The target is a type II toxin-antitoxin system RelE/ParE family toxin from Balneolaceae.

Target sequence: MAEKLPVIWSRESSAKVEEIKAYLLEEWSKKEVESFLKELKSFEDRIELFPKLYPASQKRSNMRKAVITKQQSVIYQVLESTIQIVTILDNRQDN

Starting minibinder sequence: SEEEQDELLKKIKFQLKQEEKQLKIELIILKEALKESKNKKTRKKIRYEIKQTDEQLKDNRAQLKYVRQEIAERAEEKKKKQ

The predicted pose of the binder on its target:
């Protein structure tokens, strides 16, 4: 039985979203920004219902990594009553 | 709604099956490239990519197992409500 868990975006993860949006808009276009946001929303919709869908870290079972696009992955935690978005990894900037 | 959640699960399952297919094809391509490569640096990179692709396939299969279990649990709960 799946009940929605609140998804909480940390200050760091929210800042990463804005940083990625700025990068995509500057180096690509508004279309790429919209695609990224759509993928992010899709991810959020999935985990609020199915928090354990994405694989856990081998070292820490409460930390999970979701590949969102070829260049972005989201790191999140499933807590007792919430889901915490810890950070976003962006390979485009680091190559 | 419960119906929207069931539809989402089926969509996720379909996407994971498509991903599994793509990962298997990618693995075949990488193994073929390894057989044809003679350069030591290139061979090392290909082996690394094979390892990464294999790990992604393991993760994909774990996700499929999770989704199948959720679908089965929801089907069982529906029987109890009726």

Every structure and binding outcome here is a prediction from modelling, and none has been measured.

## Mutant 1: V67E

Suppose we introduce V67E into the starting binder. What happens to binding?

Prediction: Binding decreases sharply. The binder's V67, in helix 2, only grazes target L53, yet with glutamate there the model cannot place the binder reliably. A charge may be poorly tolerated beside this nonpolar side chain. The starting design remains the template, the best design so far, on which each mutant is built.

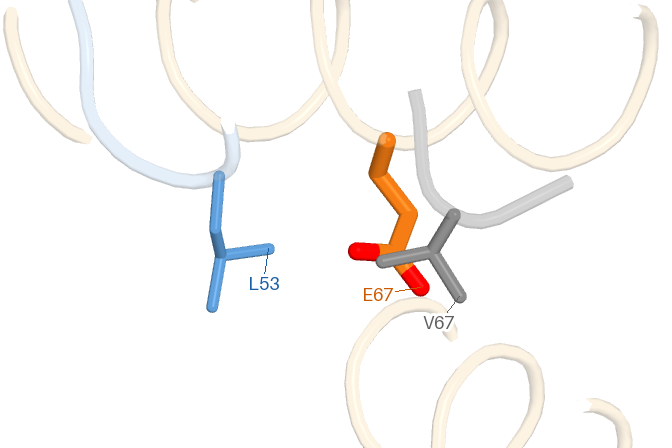
Binder V67E beside target L53, with the old side chain in gray, the new one in orange and target residues in blue. Throughout, dashed lines are the polar contacts of just the one model drawn; only those that persist from model to model count as bonds in the text.

## Mutant 2: Q15W

Does Q15W favour or disfavour binding to the target?

Prediction: It disfavours binding. Q15, in binder helix 1, hydrogen bonds to R46 on a target helix. The tryptophan mutant has no dependable docked structure, possibly because a bulky ring cannot replace the amide as a partner for arginine. Q15 stays.

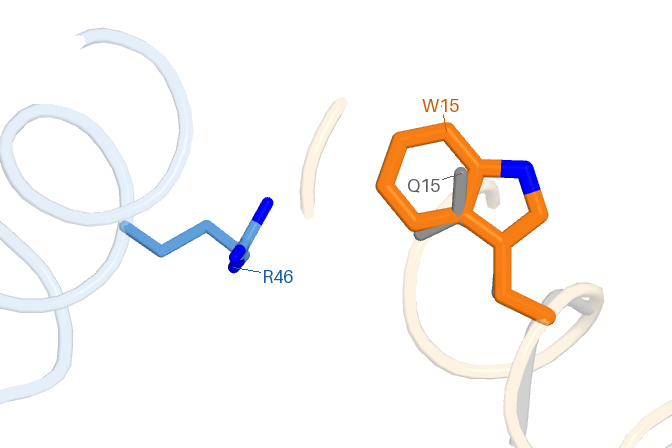
Binder Q15W with target R46.

## Mutant 3: L9F

If we swap in L9F, does the binder hold onto the target any differently?

Prediction: Yes, its hold weakens. L9, in binder helix 1, rests against F50 in a target loop. Phenylalanine is also hydrophobic, but it leaves the binder's placement uncertain, which suggests that size and shape matter here. L9 is kept.

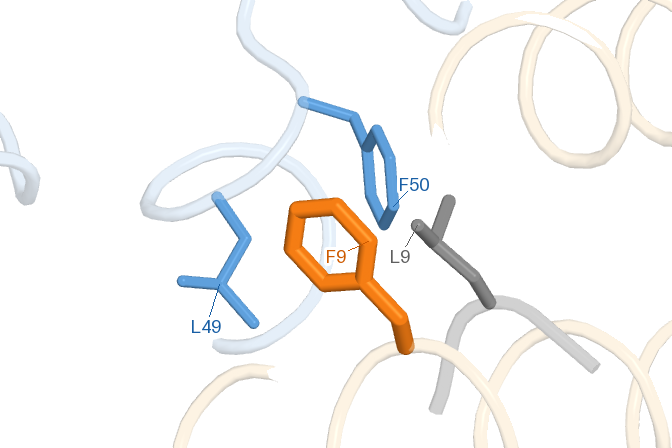
Binder L9F near target L49 and F50.

## Mutant 4: Q5E

Does Q5E leave the binder's affinity intact?

Prediction: Yes, affinity is essentially intact. Near the start of binder helix 1, glutamine and glutamate both lie against target L49. They are similar in size, and the added charge seems to matter little. The template is unchanged.

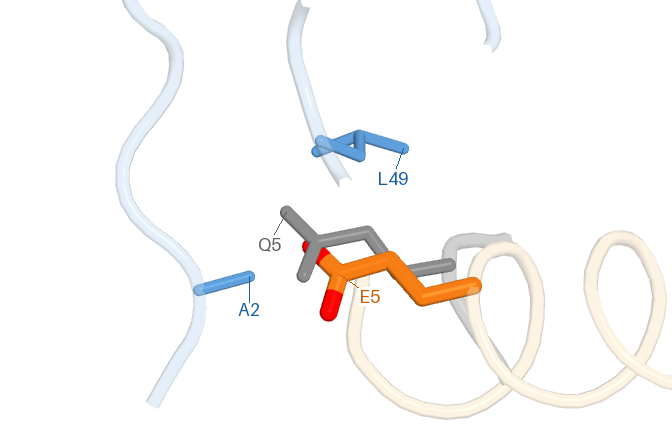
Binder Q5E near target A2 and L49.

## Mutant 5: D59Q

Does D59Q favour binding or disfavour it?

Prediction: It favours binding. D59, in binder helix 2, contacts only target P55. Glutamine keeps that contact, reaches target Y54 and V67, and hydrogen bonds to the backbone of V67, in a strand. Its extra length and neutral amide probably allow this.

Binder E55 also gains a salt bridge with target K65 and a contact with target V67, while binder I12 leaves target L53. This mutant becomes the template.

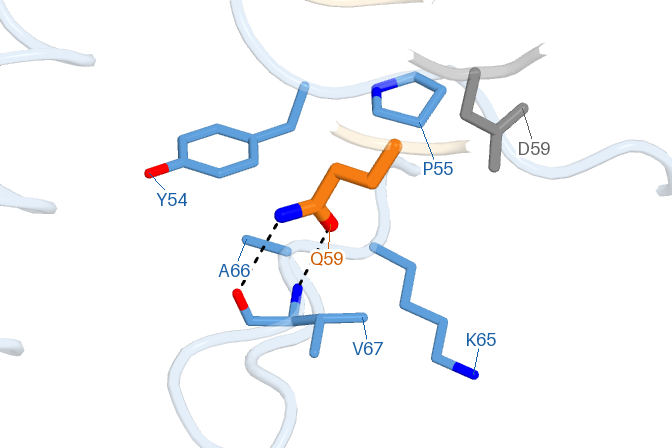
Binder D59Q with target Y54, P55, K65, A66 and V67.

## Mutant 6: Q52I

With Q52I, is binding tightened or loosened?

Prediction: Tightened, by the look of it. Q52, in binder helix 2, only brushes the target's loop residues K70 and N91. Isoleucine nestles against both and against target V67, plausibly because its branched hydrocarbon suits the valine and the nonpolar stem of the lysine.

Nearby, binder T53 and Q56 gain hydrogen bonds to target K70, and binder Y48 settles against target N91. Q52I joins D59Q in the template.

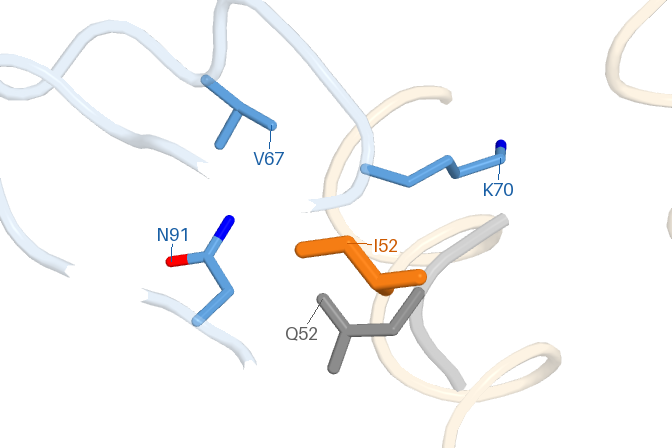
Binder Q52I with target V67, K70 and N91.

## Mutant 7: A62G

What happens to binding when we introduce A62G?

Prediction: Binding decreases. The methyl group of A62, in binder helix 2, sits against target P55, and glycine makes no lasting contact. Glycine also tends to destabilise helices, so both effects may contribute. A new hydrogen bond from binder Y48 to the backbone of target R92 does not make up the difference, and A62 stays.

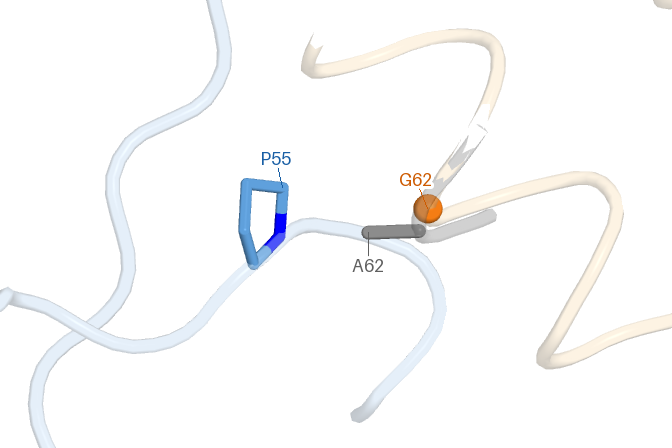
Binder A62G beside target P55.

## Mutant 8: E55R and Q59N

Do E55R and Q59N together favour or disfavour binding?

Prediction: They strongly disfavour binding. In binder helix 2, arginine loses E55's salt bridge with target K65 and its contact with target V67. Asparagine touches only target P55, giving up Q59's hold on target Y54 and V67. The binder shifts, and its I52 and T53 lose target K70.

Repulsion between arginine and lysine and the shorter reach of asparagine are both plausible causes, but this mutant cannot separate them. Neither substitution is kept.

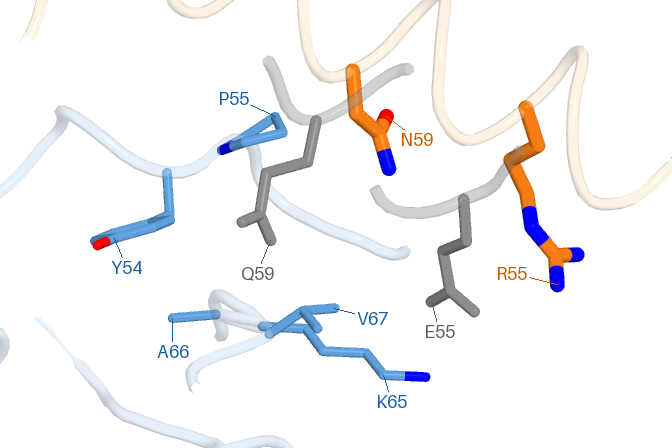
Binder E55R and Q59N with target Y54, P55, K65, A66 and V67.

## Mutant 9: K45D and Y48F

If we swap in K45D and Y48F, does the binder's hold change?

Prediction: Yes, it holds on better. In binder helix 2, K45 has no stable partner on the target, whereas aspartate forms a salt bridge with R92 in a target loop. Without its hydroxyl, residue 48 gives up hydrogen bonds to the backbone of target K70 and N91, but its ring now lies against both N91 and R92.

An acid and an aromatic ring are natural partners for arginine, though neither substitution can be credited alone. Both enter the template.

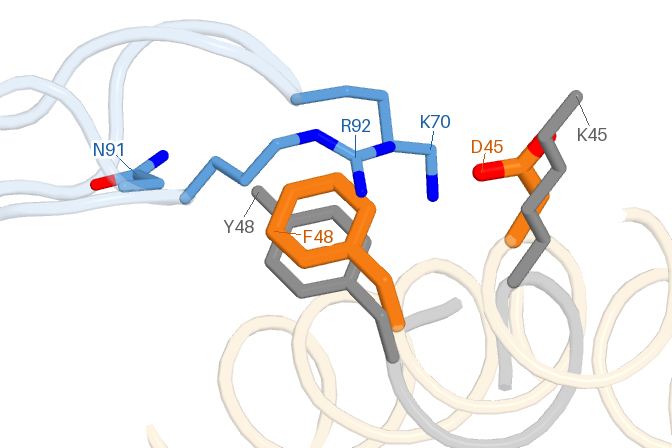
Binder K45D and Y48F with target K70, N91 and R92.

## Mutant 10: Q5T and L8T

Do Q5T and L8T leave affinity intact?

Prediction: Yes, affinity is about the same. In binder helix 1, Q5 now touches target A2, and threonine there touches target F50 instead. Residue 8 meets F50 as either leucine or threonine, so a smaller side chain seems adequate in this pairing. Binder A62 loses target P55 without evident cost. The template stands.

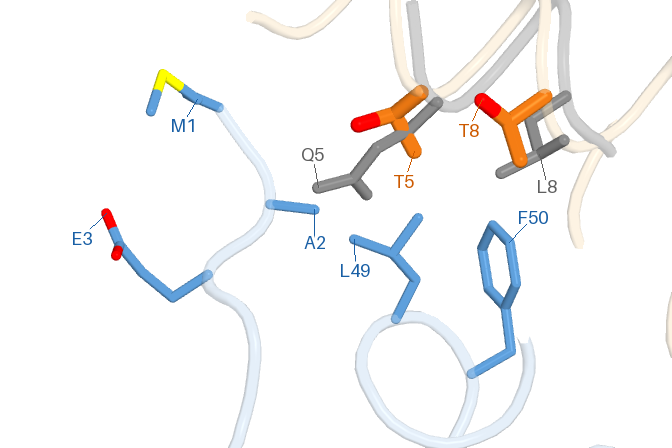
Binder Q5T and L8T near target A2, L49 and F50.

## Mutant 11: L9I and E49D

Does combining L9I with E49D favour binding or disfavour it?

Prediction: It disfavours binding. Binder residue 9 still meets target F50, while residue 49, in helix 2, trades a glancing contact with target K70 for one with target R92.

Binder L8 loses target F50, binder I52 loses target V67, and binder T53 loses its hydrogen bond to target K70. These losses may outweigh the gains, which include a salt bridge from binder E19 to target R46. Either substitution could be responsible, and neither is kept.

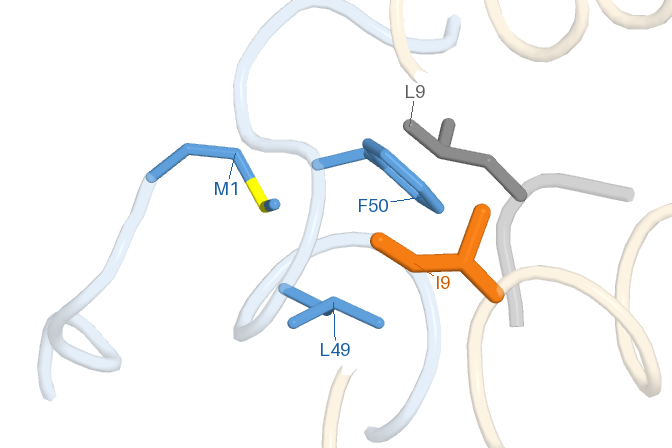
Binder L9I near target M1, L49 and F50.

## Mutant 12: Q5T and Q56M

With Q5T and Q56M, is binding tightened or loosened?

Prediction: Seemingly neither. Binder T5 keeps the contact with target A2 and adds F50. In binder helix 2, methionine preserves Q56's contact with target V67 but loses target K70, hydrogen bond included. Binder T53 also lets go of K70.

Binder E49 forms a salt bridge with that lysine and binder E2 engages target M1, perhaps offsetting the losses. The template does not change.

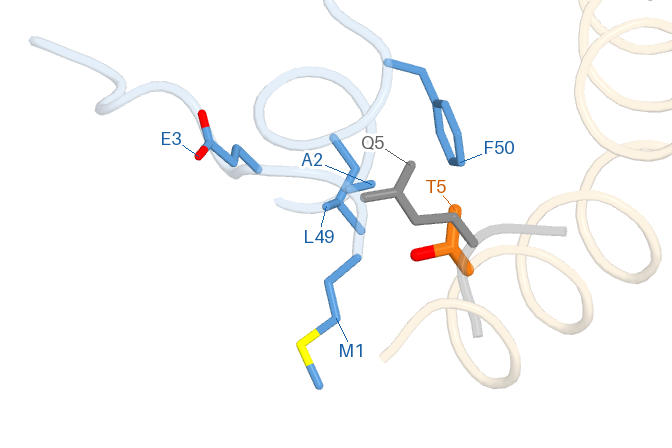
Binder Q5T near target M1, A2 and F50.

## Mutant 13: D45Y and I52D

Suppose we introduce D45Y and I52D. What happens to binding?

Prediction: Binding decreases greatly. Tyrosine at binder position 45 loses the salt bridge with target R92 and finds no steady replacement. Aspartate at 52 merely skims target K70, where isoleucine fits among target V67, K70 and N91. Binder T53 and Q56 lose their hydrogen bonds to K70, although binder E49 pairs with it.

Losing both a charge pair and a hydrophobic contact probably explains the drop, in unknown shares. D45 and I52 stay.

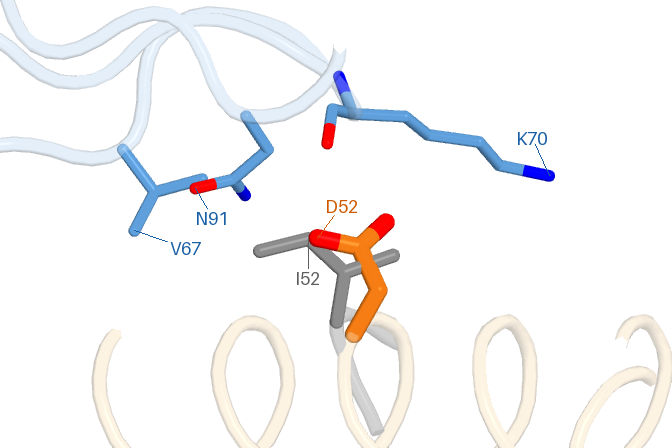
Binder I52D with target V67, K70 and N91.

## Mutant 14: L9I

Does L9I on its own favour or disfavour binding?

Prediction: It disfavours binding, so the earlier drop need not have involved E49D. Isoleucine contacts target F50 and M1, but binder L8 slips from F50 to target L49, and binder I52 again loses target V67.

Isoleucine branches closer to the backbone than leucine and may seat helix 1 differently. Since phenylalanine also fares worse, position 9 appears to prefer leucine's particular shape. L9 remains.

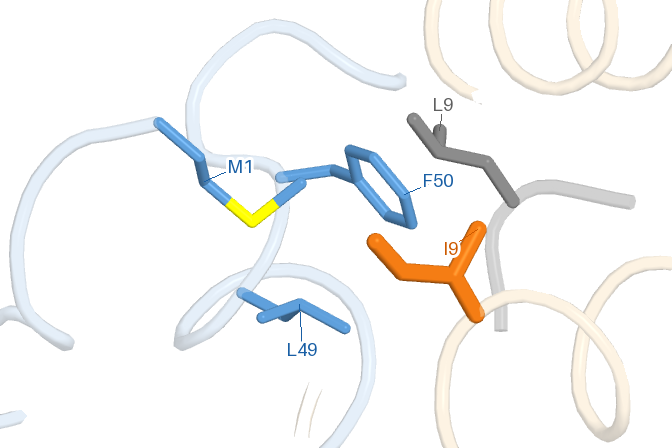
Binder L9I with target M1, L49 and F50.

## Mutant 15: Q59N

If we swap in Q59N alone, does the binder hold on any differently?

Prediction: Yes, it holds less well. Asparagine contacts target P55 and V67 and hydrogen bonds to the backbone of target K65 and V67, but it misses Y54. Binder D45 cedes its salt bridge with target R92 to binder E49, and binder I52 loses target V67.

Aspartate and asparagine are both shorter than glutamine and both do worse, so reach seems important. The larger drop in mutant 8 hints that E55R adds harm, although the template differs. Q59 is kept.

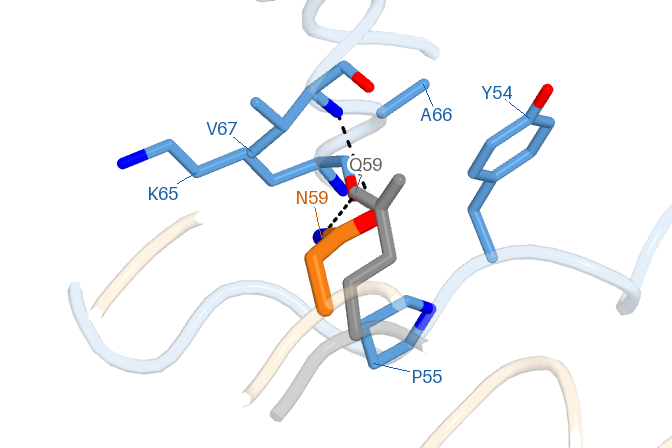
Binder Q59N with target Y54, P55, K65, A66 and V67.

## Mutant 16: Q56M

Does Q56M by itself leave affinity intact?

Prediction: Yes, affinity is largely unchanged. Methionine again stays against target V67, while binder positions 53 and 56 lose their hydrogen bonds to target K70. The salt bridge from binder E49 to K70 reappears, suggesting that this flexible lysine can change partners at little cost. The template keeps Q56.

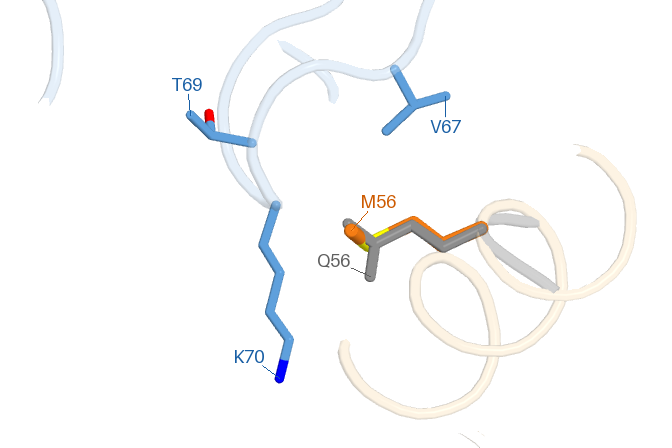
Binder Q56M with target V67, T69 and K70.

## Mutant 17: Q5T

Does Q5T alone favour binding or disfavour it?

Prediction: Neither, it seems. Threonine retains Q5's contact with target A2, adds a hydrogen bond to its backbone and touches target F50. The contacts do not explain why this brings no gain, but the result matches the tolerance seen with Q5E. Q5 stays.

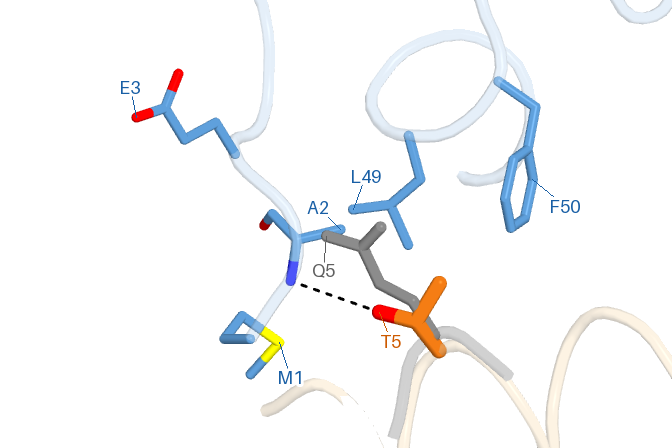
Binder Q5T with target A2, E3 and F50.

## Mutant 18: E26R and Y66L

With E26R and Y66L, is binding tightened or loosened?

Prediction: Loosened, and by a lot. In the template, E26 in binder helix 1 forms a salt bridge with target K70, and Y66 in helix 2 lies across target F50, K52 and L53. The mutant yields no trustworthy complex. Arginine may repel the lysine, and leucine may cover the loop less well than a ring, but the effects cannot be separated. Neither is carried forward.

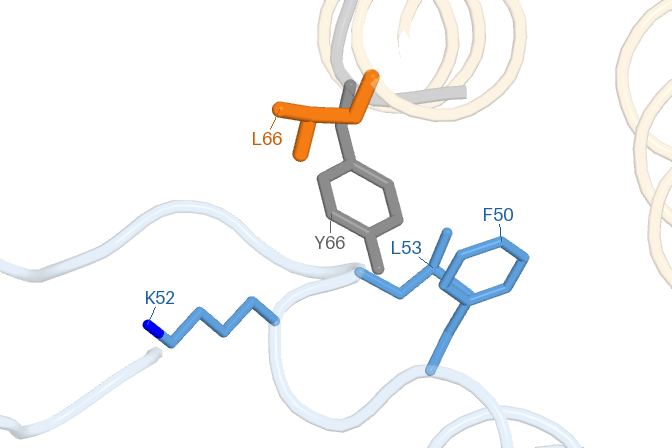
Binder Y66L with target F50, K52 and L53.

## Mutant 19: F48H and Y66R

What happens to binding if we introduce F48H and Y66R?

Prediction: Binding decreases steeply. The template's F48 rests on target N91 and R92, and its Y66 on target F50, K52 and L53. With both replaced, the model finds no convincing binding position. Histidine is more polar than phenylalanine, and arginine brings a positive charge near target K52, so either could contribute. The template is retained.

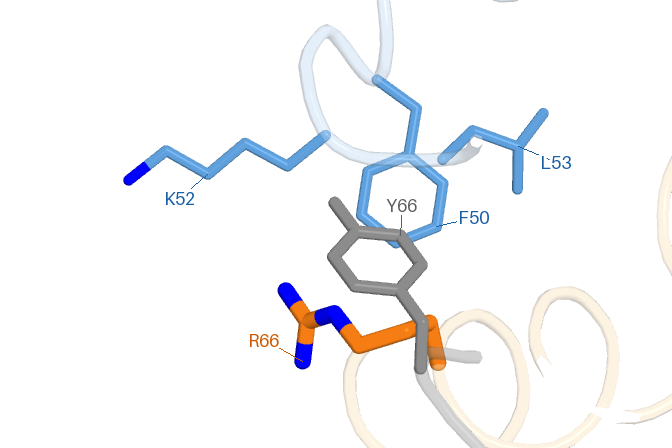
Binder Y66R with target F50, K52 and L53.

## What this target wants from a binder

The best design overall is mutant 9, carrying K45D, Y48F, Q52I and D59Q. It is predicted to bind far better than the starting design, with a confidently modelled interface.

Final sequence: SEEEQDELLKKIKFQLKQEEKQLKIELIILKEALKESKNKKTRKDIRFEIKITDEQLKQNRAQLKYVRQEIAERAEEKKKKQ

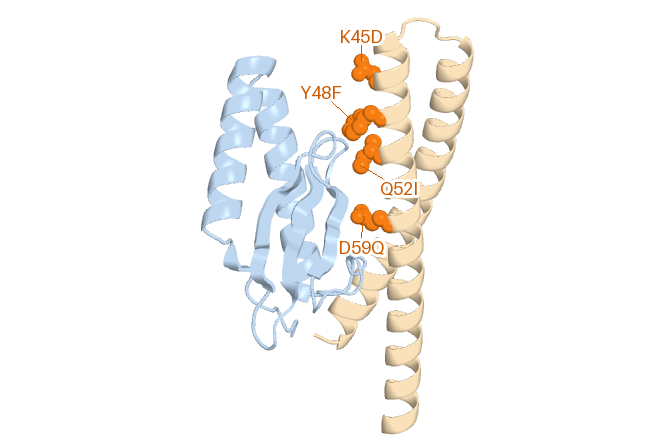
The final complex, with the target in pale blue, the binder in pale orange and side chains that differ from the start as orange spheres.

In binder helix 2, the predictions favour a long, neutral amide at 59, reaching target Y54, P55 and the V67 backbone, and a hydrophobic isoleucine at 52, among target V67, K70 and N91. Alanine at 62 suits target P55. Aspartate at 45 and phenylalanine at 48 are favoured as a pair around target R92.

Around target F50, the predictions favour leucine at binder position 9, with L8, I12 and Y66 completing the patch. Binder Q15 supplies a polar partner for target R46, while binder E26 and E55 pair with target K70 and K65. The case for keeping E26, E55 and Y66 is less certain, because each is changed only alongside another substitution. Binder positions 5 and 56 tolerate the replacements tried, as does 8 in the one pairing tested.

The predictions argue against glutamate at binder position 67, tryptophan at 15, glycine at 62, shorter side chains at 59, and phenylalanine or isoleucine at 9. More tentatively, they discourage a charge at 52, the loss of the ring at 66, and positive charges facing the target's lysines.